The target is a Cupin 2 conserved barrel domain protein from Deinococcus.

Target sequence: MVGRMDPAPLHLPRLAAAAPDTWVTLPTGALPFAQSVLLLTRRLPAQAAHPAGEWLLCLTGEVVVDLPAGHWARLRAGETLALPPAVLWHALPTGDGVTLLRTMPV

Starting binder: GEEEEEEELVDELFDDVFNAVRQFGEENPGFDFENDEAFYQLVRRLARKFLGRPPSESVVEKLFRKIRRVIRLLRQ

Predicted structure:
């Protein structure tokens, strides 16, 4: 039977805090997407968004997402940003730390 | 209260002031962003420009701390 293990809630900021500045992959089972959570305390170096695009959600704190051609977006807690396919982006917390959730297709 | 109202004003000003700071740096490559006093005065001047009146020093300080953090990270 698919999904036999008992469901348990995850506290994403606490999970992210167990491995600061490192993406922690979430268990998504057979769902058609992958999720990772990050407690970011310093600059996140430039990386490419998923080739099919992805969503970035700010759970705690505040971050500036730096994009090509001088574009940027600020995310405060509760705000989300749809990153275009394969766009280069990097992230800059405005304070001591920001918790981000990344969601992408599989 | 007063602190919440100041945070709202910081939020209203952040995008304009941050964008202007980045543009200023591009137009003035010799500007020393490690000089906190000069940087603070730049943020105050730009905040006043966008607000249309002198912002409180508390608002300027909050803006400065956020913008300085981001600018220093960008320059790493």
């Amino acid at each position: 039977m698919v999904g036999r293990m008992d469901p348990a809630p995850l506290h994403l900021p606490r999970l992210a805090a167990a491995a600061p500045d490192t993406w922690v992959t979430l268990p998504t089972g057979a769902l058609p997407f992958a999720q990772s959570v990050l407690l970011l305390t310093r600059r996140l170096p430039a990386q490419a968004a998923h080739p099919a695009g992805e969503w970035l959600l700010c759970l705690t704190g505040e971050v500036v997402v730096d994009l090509p051609a001088g574009h940027w977006a600020r995310l405060r807690a509760g705000e989300t940003l749809a990153l275009p396919p394969a766009v280069l982006w990097h992230a800059l917390p405005t304070g001591d730390g920001v918790t981000l959730l990344r969601t992408m297709p599989v | 209260g007063e602190e919440e109202e100041e945070e709202e004003l910081v939020d209203e000003l952040f995008d304009d002031v941050f964008n202007a700071v980045r543009q200023f740096g591009e137009e003035n490559p010799g500007f020393d962003f490690e000089n906190d006093e000069a940087f603070y005065q730049l943020v105050r001047r730009l905040a006043r420009k966008f607000l249309g009146r002198p912002p409180s020093e508390s608002v300027v300080e909050k803006l400065f701390r956020k913008i300085r953090r981001v600018i220093r990270l960008l320059r790493q």

All structures here are computer models, and every effect on binding is predicted from them rather than measured.

## Variant 1: Leu51

How would you rate asparagine in place of the binder's Leu51: helpful, harmful or neutral?

Prediction: Neutral. Neither side chain makes steady contact with the target from this spot on the second helix. The starting design remains the current lead.

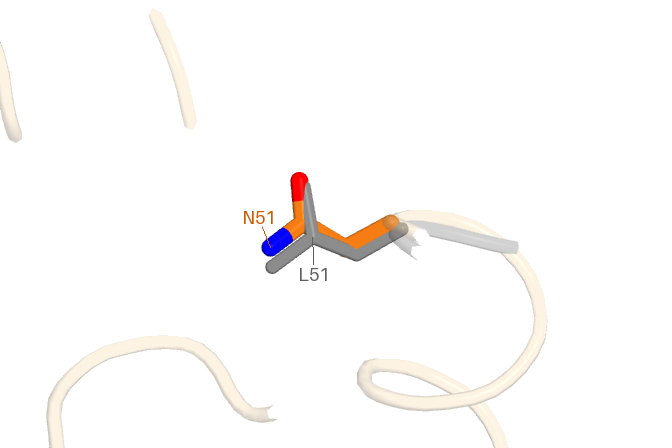
Asparagine in place of Leu51, with no target residue near enough to draw; close-ups show old side chains in gray, new ones in orange and target residues in blue. Here and below, any dashes link polar atoms that lie close in one sampled model; the text follows the consensus of the predictions, so the two can differ.

## Variant 2: Arg69

What happens to binding with alanine in place of Arg69?

Prediction: It gets much weaker. From the third helix, arginine hydrogen-bonds to the target's backbone at Thr41 and Gly95 and rests against Thr94. Alanine, short and uncharged, keeps only the Thr94 contact.

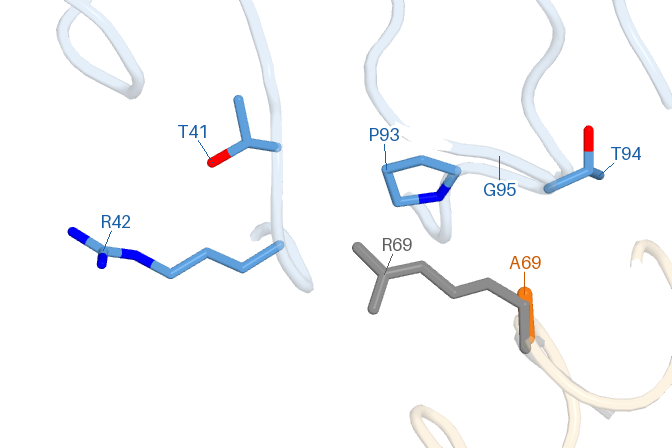
Alanine in place of Arg69, near target Thr41, Thr94 and Gly95.

## Variant 3: Lys66 and Leu73

Does leucine in place of Lys66, with valine in place of Leu73, strengthen binding?

Prediction: No, it weakens sharply. In the lead's third helix, Lys66 forms a salt bridge with target Glu62, and Leu73 lies against target Arg43 and Leu92. The variant cannot be placed reliably on the target, and either mutation could be responsible.

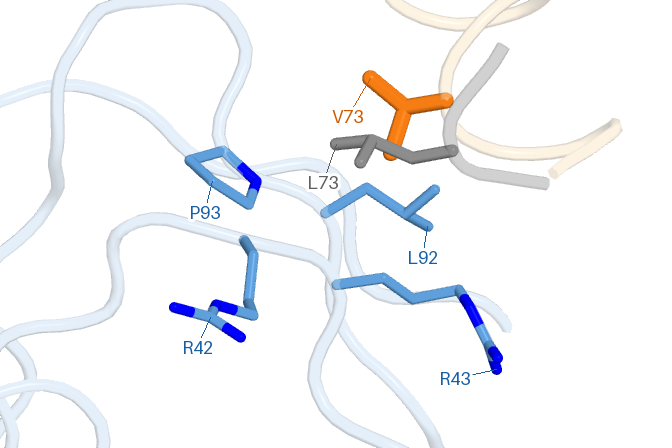
Valine in place of Leu73, near target Arg42, Arg43, Leu92 and Pro93.

## Variant 4: Lys66

Would serine in place of Lys66 leave binding unaffected?

Prediction: No, binding drops steeply. Serine loses the salt bridge to target Glu62 and only grazes Thr94. Lysine's charge and reach apparently outweigh any repulsion from the target's nearby Arg74.

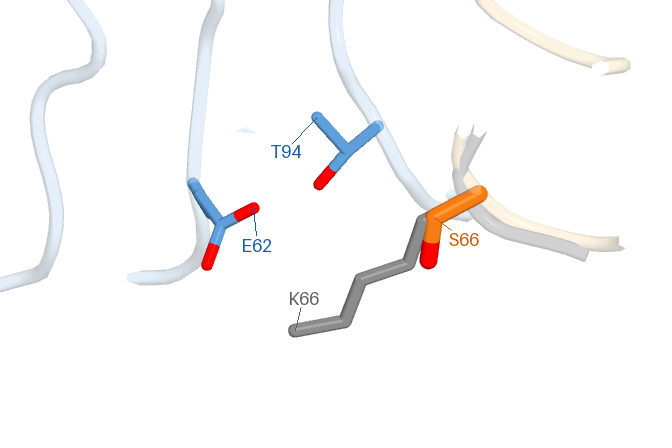
Serine in place of Lys66, near target Glu62 and Thr94.

## Variant 5: Phe14 and Arg69

Does glutamate in place of Phe14, with glutamine in place of Arg69, help, hurt or do neither?

Prediction: It hurts badly. Phe14, on the first helix, covers target Val64, Trp72, Arg74 and Thr94. No dependable binding arrangement emerges for the variant. Putting a charge on that largely nonpolar patch and removing the charge at 69 are both plausible costs.

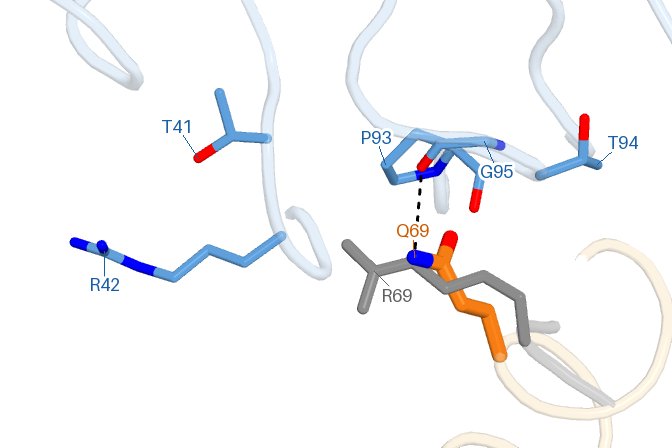
Glutamine in place of Arg69, near target Thr41, Thr94 and Gly95.

## Variant 6: Arg69

How does binding respond to histidine in place of Arg69?

Prediction: It weakens. Histidine touches target Thr94 and Gly95 and keeps the hydrogen bond to Gly95, but loses the one to Thr41. Shorter and mostly uncharged, it seems only a partial substitute.

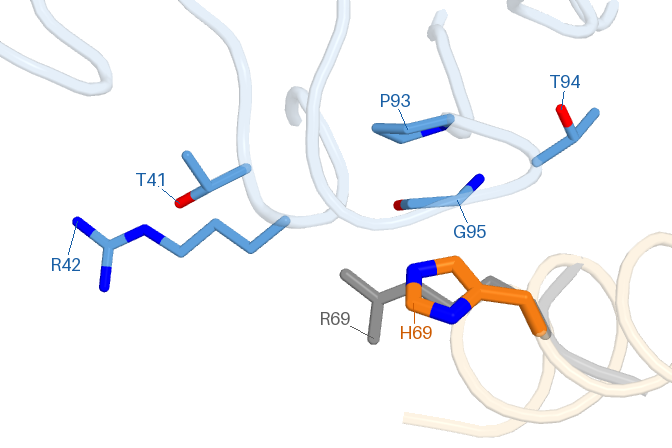
Histidine in place of Arg69, near target Thr41, Thr94 and Gly95.

## Variant 7: Asp15

Does glutamate in place of Asp15 tighten binding?

Prediction: No, binding gets weaker. Both acids touch target Trp72 from the first helix, but only aspartate pairs with target Arg74. The extra carbon probably misplaces the charge, and a new contact between binder Asn19 and Trp72 does not compensate.

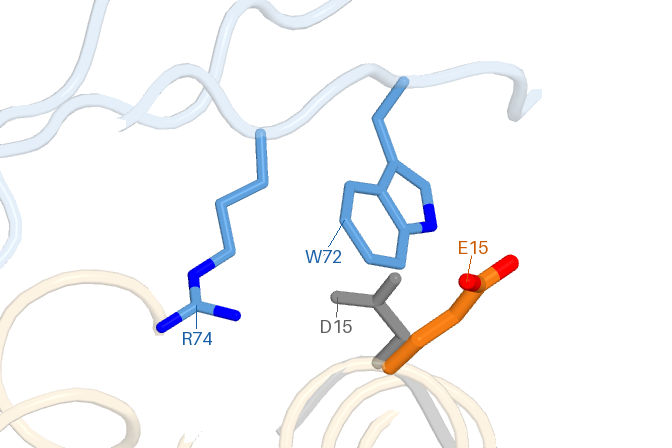
Glutamate in place of Asp15, near target Trp72 and Arg74.

## Variant 8: Leu74

Is it true that serine in place of the binder's Leu74 makes no difference?

Prediction: No, binding rises. Serine still touches target Leu92, while the binder's neighboring Leu73 trades contact with target Arg43 for Pro93. A smaller side chain may let the end of the third helix settle differently. This variant becomes the current lead.

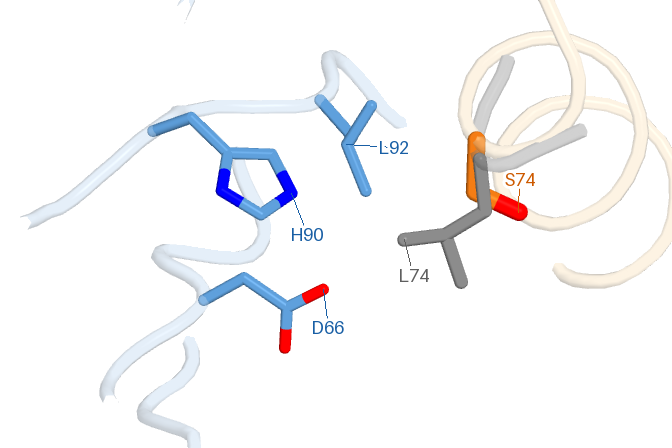
Serine in place of binder Leu74, near target Asp66, His90 and Leu92.

## Variant 9: Asp15 and Leu73

How would you rate leucine in place of Asp15, with isoleucine in place of Leu73?

Prediction: Very harmful. The model finds no convincing fit. Leucine cannot replace Asp15's salt bridge to target Arg74, and isoleucine changes the branching where Leu73 now meets target Arg42, Leu92 and Pro93. The two effects cannot be separated.

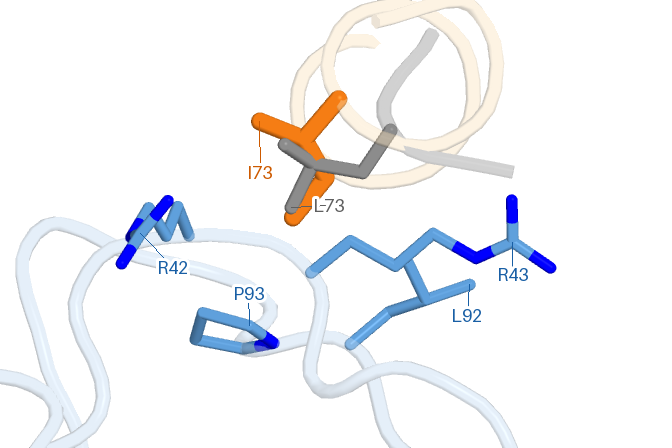
Isoleucine in place of Leu73, near target Arg42, Leu92 and Pro93.

## Variant 10: Asp11 and Phe14

What follows from tryptophan in place of Asp11 and glutamine in place of Phe14?

Prediction: Binding falls sharply. In the lead's first helix, Asp11 forms salt bridges with target Arg74 and Arg76 and a backbone hydrogen bond with Arg74. The variant's position is uncertain, but it gives up both that acid and the nonpolar ring over target Val64.

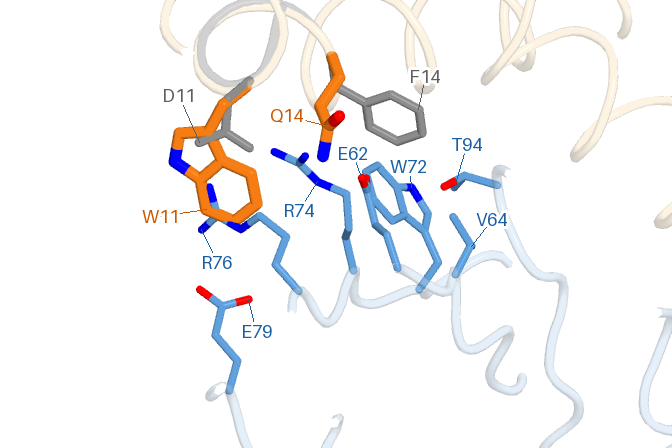
Tryptophan in place of Asp11 and glutamine in place of Phe14, overlaid on the lead's pose near target Val64, Arg74 and Arg76.

## Variant 11: Arg69

Does lysine in place of Arg69 strengthen binding?

Prediction: No, it stays about the same. Lysine keeps contact with target Thr94 but loses both backbone hydrogen bonds. Since alanine and histidine fare worse, a long, positive side chain may matter more than those bonds. The lead keeps arginine.

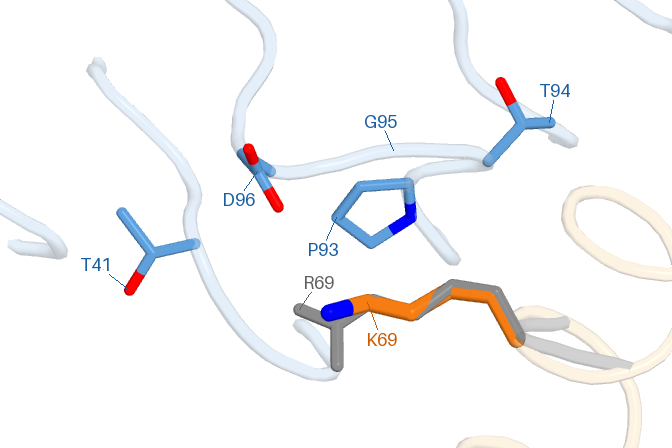
Lysine in place of Arg69, near target Thr41, Thr94, Gly95 and Asp96.

## Variant 12: Asp15 and Leu73

Would histidine in place of Asp15, with arginine in place of Leu73, leave binding unchanged?

Prediction: No, it drops greatly. Histidine loses the salt bridge to target Arg74. Arginine hydrogen-bonds to the target backbone at Thr41, Pro93 and Gly95, but gives up packing against Arg42 and Leu92, while binder Arg69 loses its bond to Thr41. The new hydrogen bonds apparently cannot offset the combined losses.

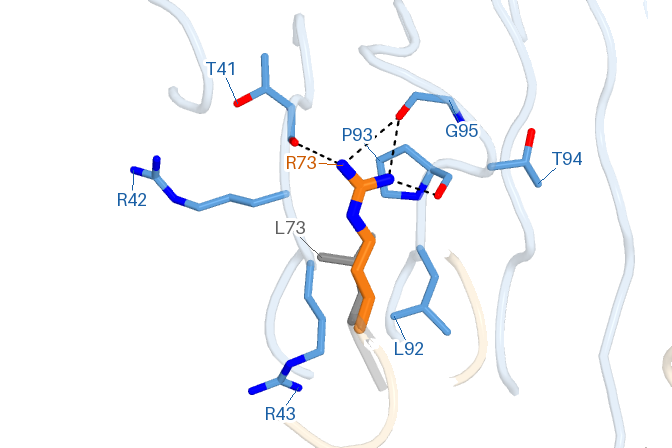
Arginine in place of Leu73, near target Thr41, Leu92, Pro93 and Gly95.

## Variant 13: Asp11 and Leu73

Is glutamate in place of Asp11, with aspartate in place of Leu73, helpful, harmful or neutral?

Prediction: Strongly harmful. Glutamate keeps both salt bridges, but no longer packs against target Arg76 and lies near the like-charged Glu62. Aspartate only brushes the patch that leucine covered. Either may contribute, and the loss comes despite a new salt bridge from binder Arg69 to target Asp96.

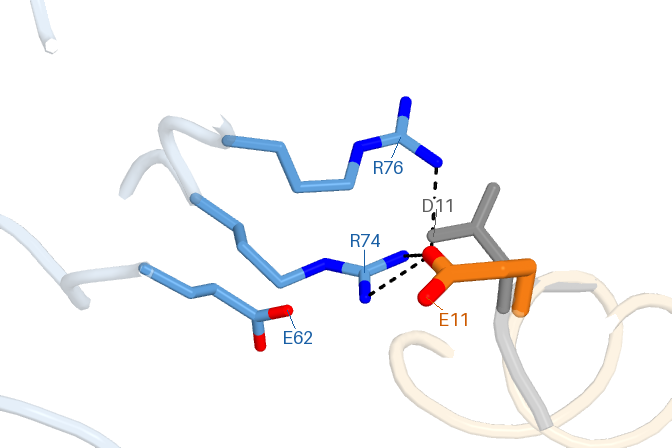
Glutamate in place of Asp11, near target Glu62, Arg74 and Arg76.

## Variant 14: Phe18 and Asn19

What happens with leucine in place of Phe18 and serine in place of Asn19?

Prediction: Binding improves. Leucine preserves the first helix's nonpolar contact with target Val64 and Trp72, and serine, like asparagine, hardly reaches Trp72. The contacts do not explain the gain or show which mutation provides it. Both join Ser74 in the current lead.

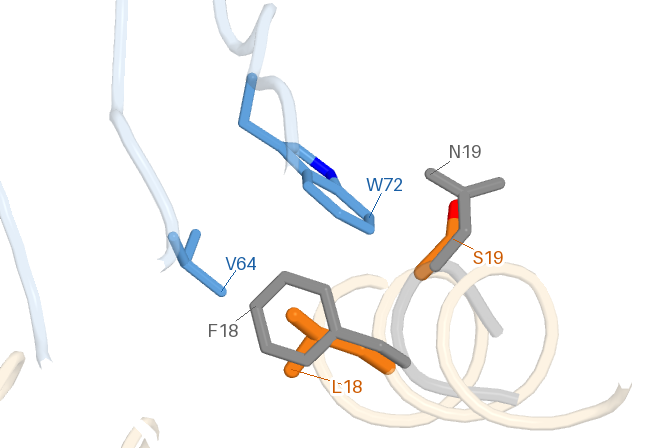
Leucine in place of Phe18 and serine in place of Asn19, near target Val64 and Trp72.

## Variant 15: Arg22 and Val70

Does alanine in place of Arg22, with leucine in place of Val70, strengthen binding?

Prediction: No, it becomes far weaker, with no trustworthy placement on the target. Alanine cannot form Arg22's salt bridge from the first helix to target Asp66. Leucine may also crowd the site where Val70 nestles among target Val64, Leu92 and Thr94.

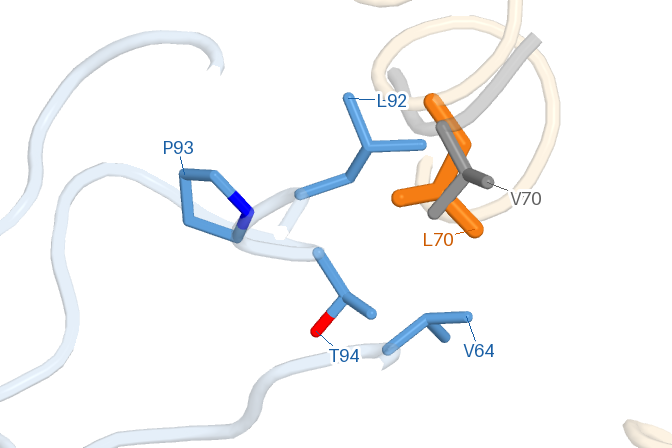
Leucine in place of Val70, near target Val64, Leu92 and Thr94.

## Variant 16: Phe14 and Arg69

Is binding unaffected by methionine in place of Phe14, with lysine in place of Arg69?

Prediction: Yes, essentially. Methionine retains contact with target Arg74, but not Val64 or Thr94, and binder Leu18 also leaves Val64. Lysine again touches only Thr94. Preserving nonpolar character at 14 and charge at 69 may be enough. The lead is unchanged.

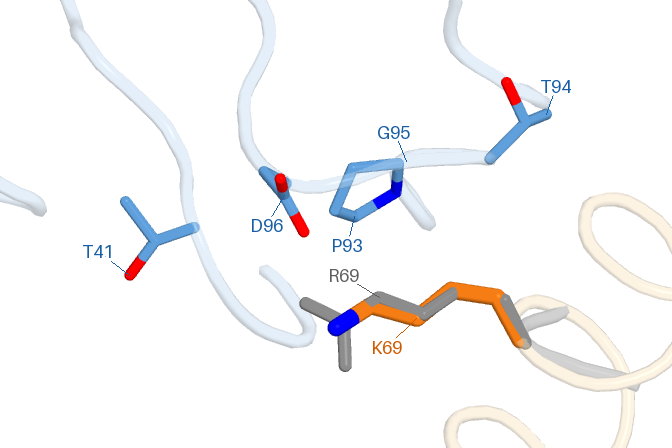
Lysine in place of Arg69, near target Thr41, Thr94, Gly95 and Asp96.

## Variant 17: Asp11 and Arg22

How would you rate glutamate in place of Asp11, with methionine in place of Arg22?

Prediction: It hurts considerably. Glutamate again keeps its salt bridges but loses packing on target Arg76. Methionine loses the salt bridge to target Asp66 and just skims Trp72. That missing charge pair is a likely cost, though neither mutation is tested alone.

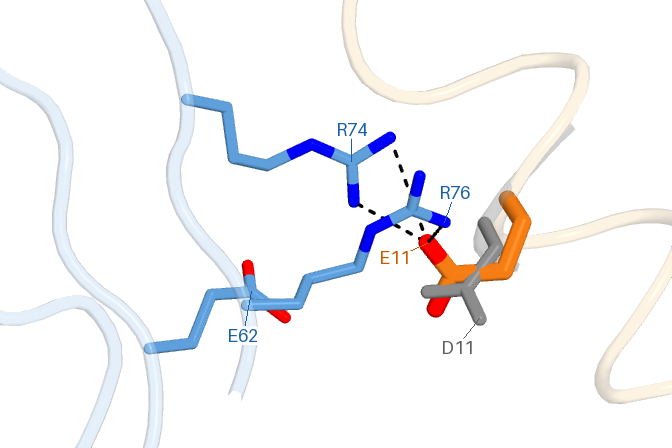
Glutamate in place of Asp11, near target Glu62, Arg74 and Arg76.

## What the target wants

The best design is variant 14, with leucine in place of Phe18, serine in place of Asn19 and serine in place of Leu74. It is predicted to bind far better than the start.

Final binder: GEEEEEEELVDELFDDVLSAVRQFGEENPGFDFENDEAFYQLVRRLARKFLGRPPSESVVEKLFRKIRRVIRLSRQ

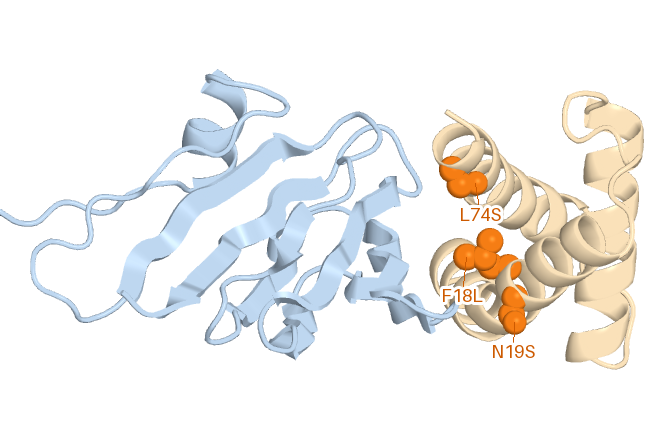
The final complex, with the target pale blue, the binder pale orange and side chains that differ from the start as orange spheres.

The predictions favor nonpolar side chains on the binder's first and third helices: phenylalanine or methionine at 14, leucine at 18, valine at 70 and leucine at 73. Together these cover target Val64, Trp72, Leu92, Pro93 and Thr94. Small serines at 19 and 74 accompany the gains.

Around this core, the predictions favor matched charges: binder Asp11 with target Arg74 and Arg76, Asp15 with Arg74, Arg22 with Asp66, and Lys66 with Glu62. Binder position 69 suits arginine or lysine beside target Thr94.

They argue against lengthening Asp15 or putting short, uncharged residues at 66 or 69. Replacing Asp11, Arg22, Val70 or Leu73, or placing a strongly polar residue at 14, also looks risky, although that evidence comes only from paired mutations.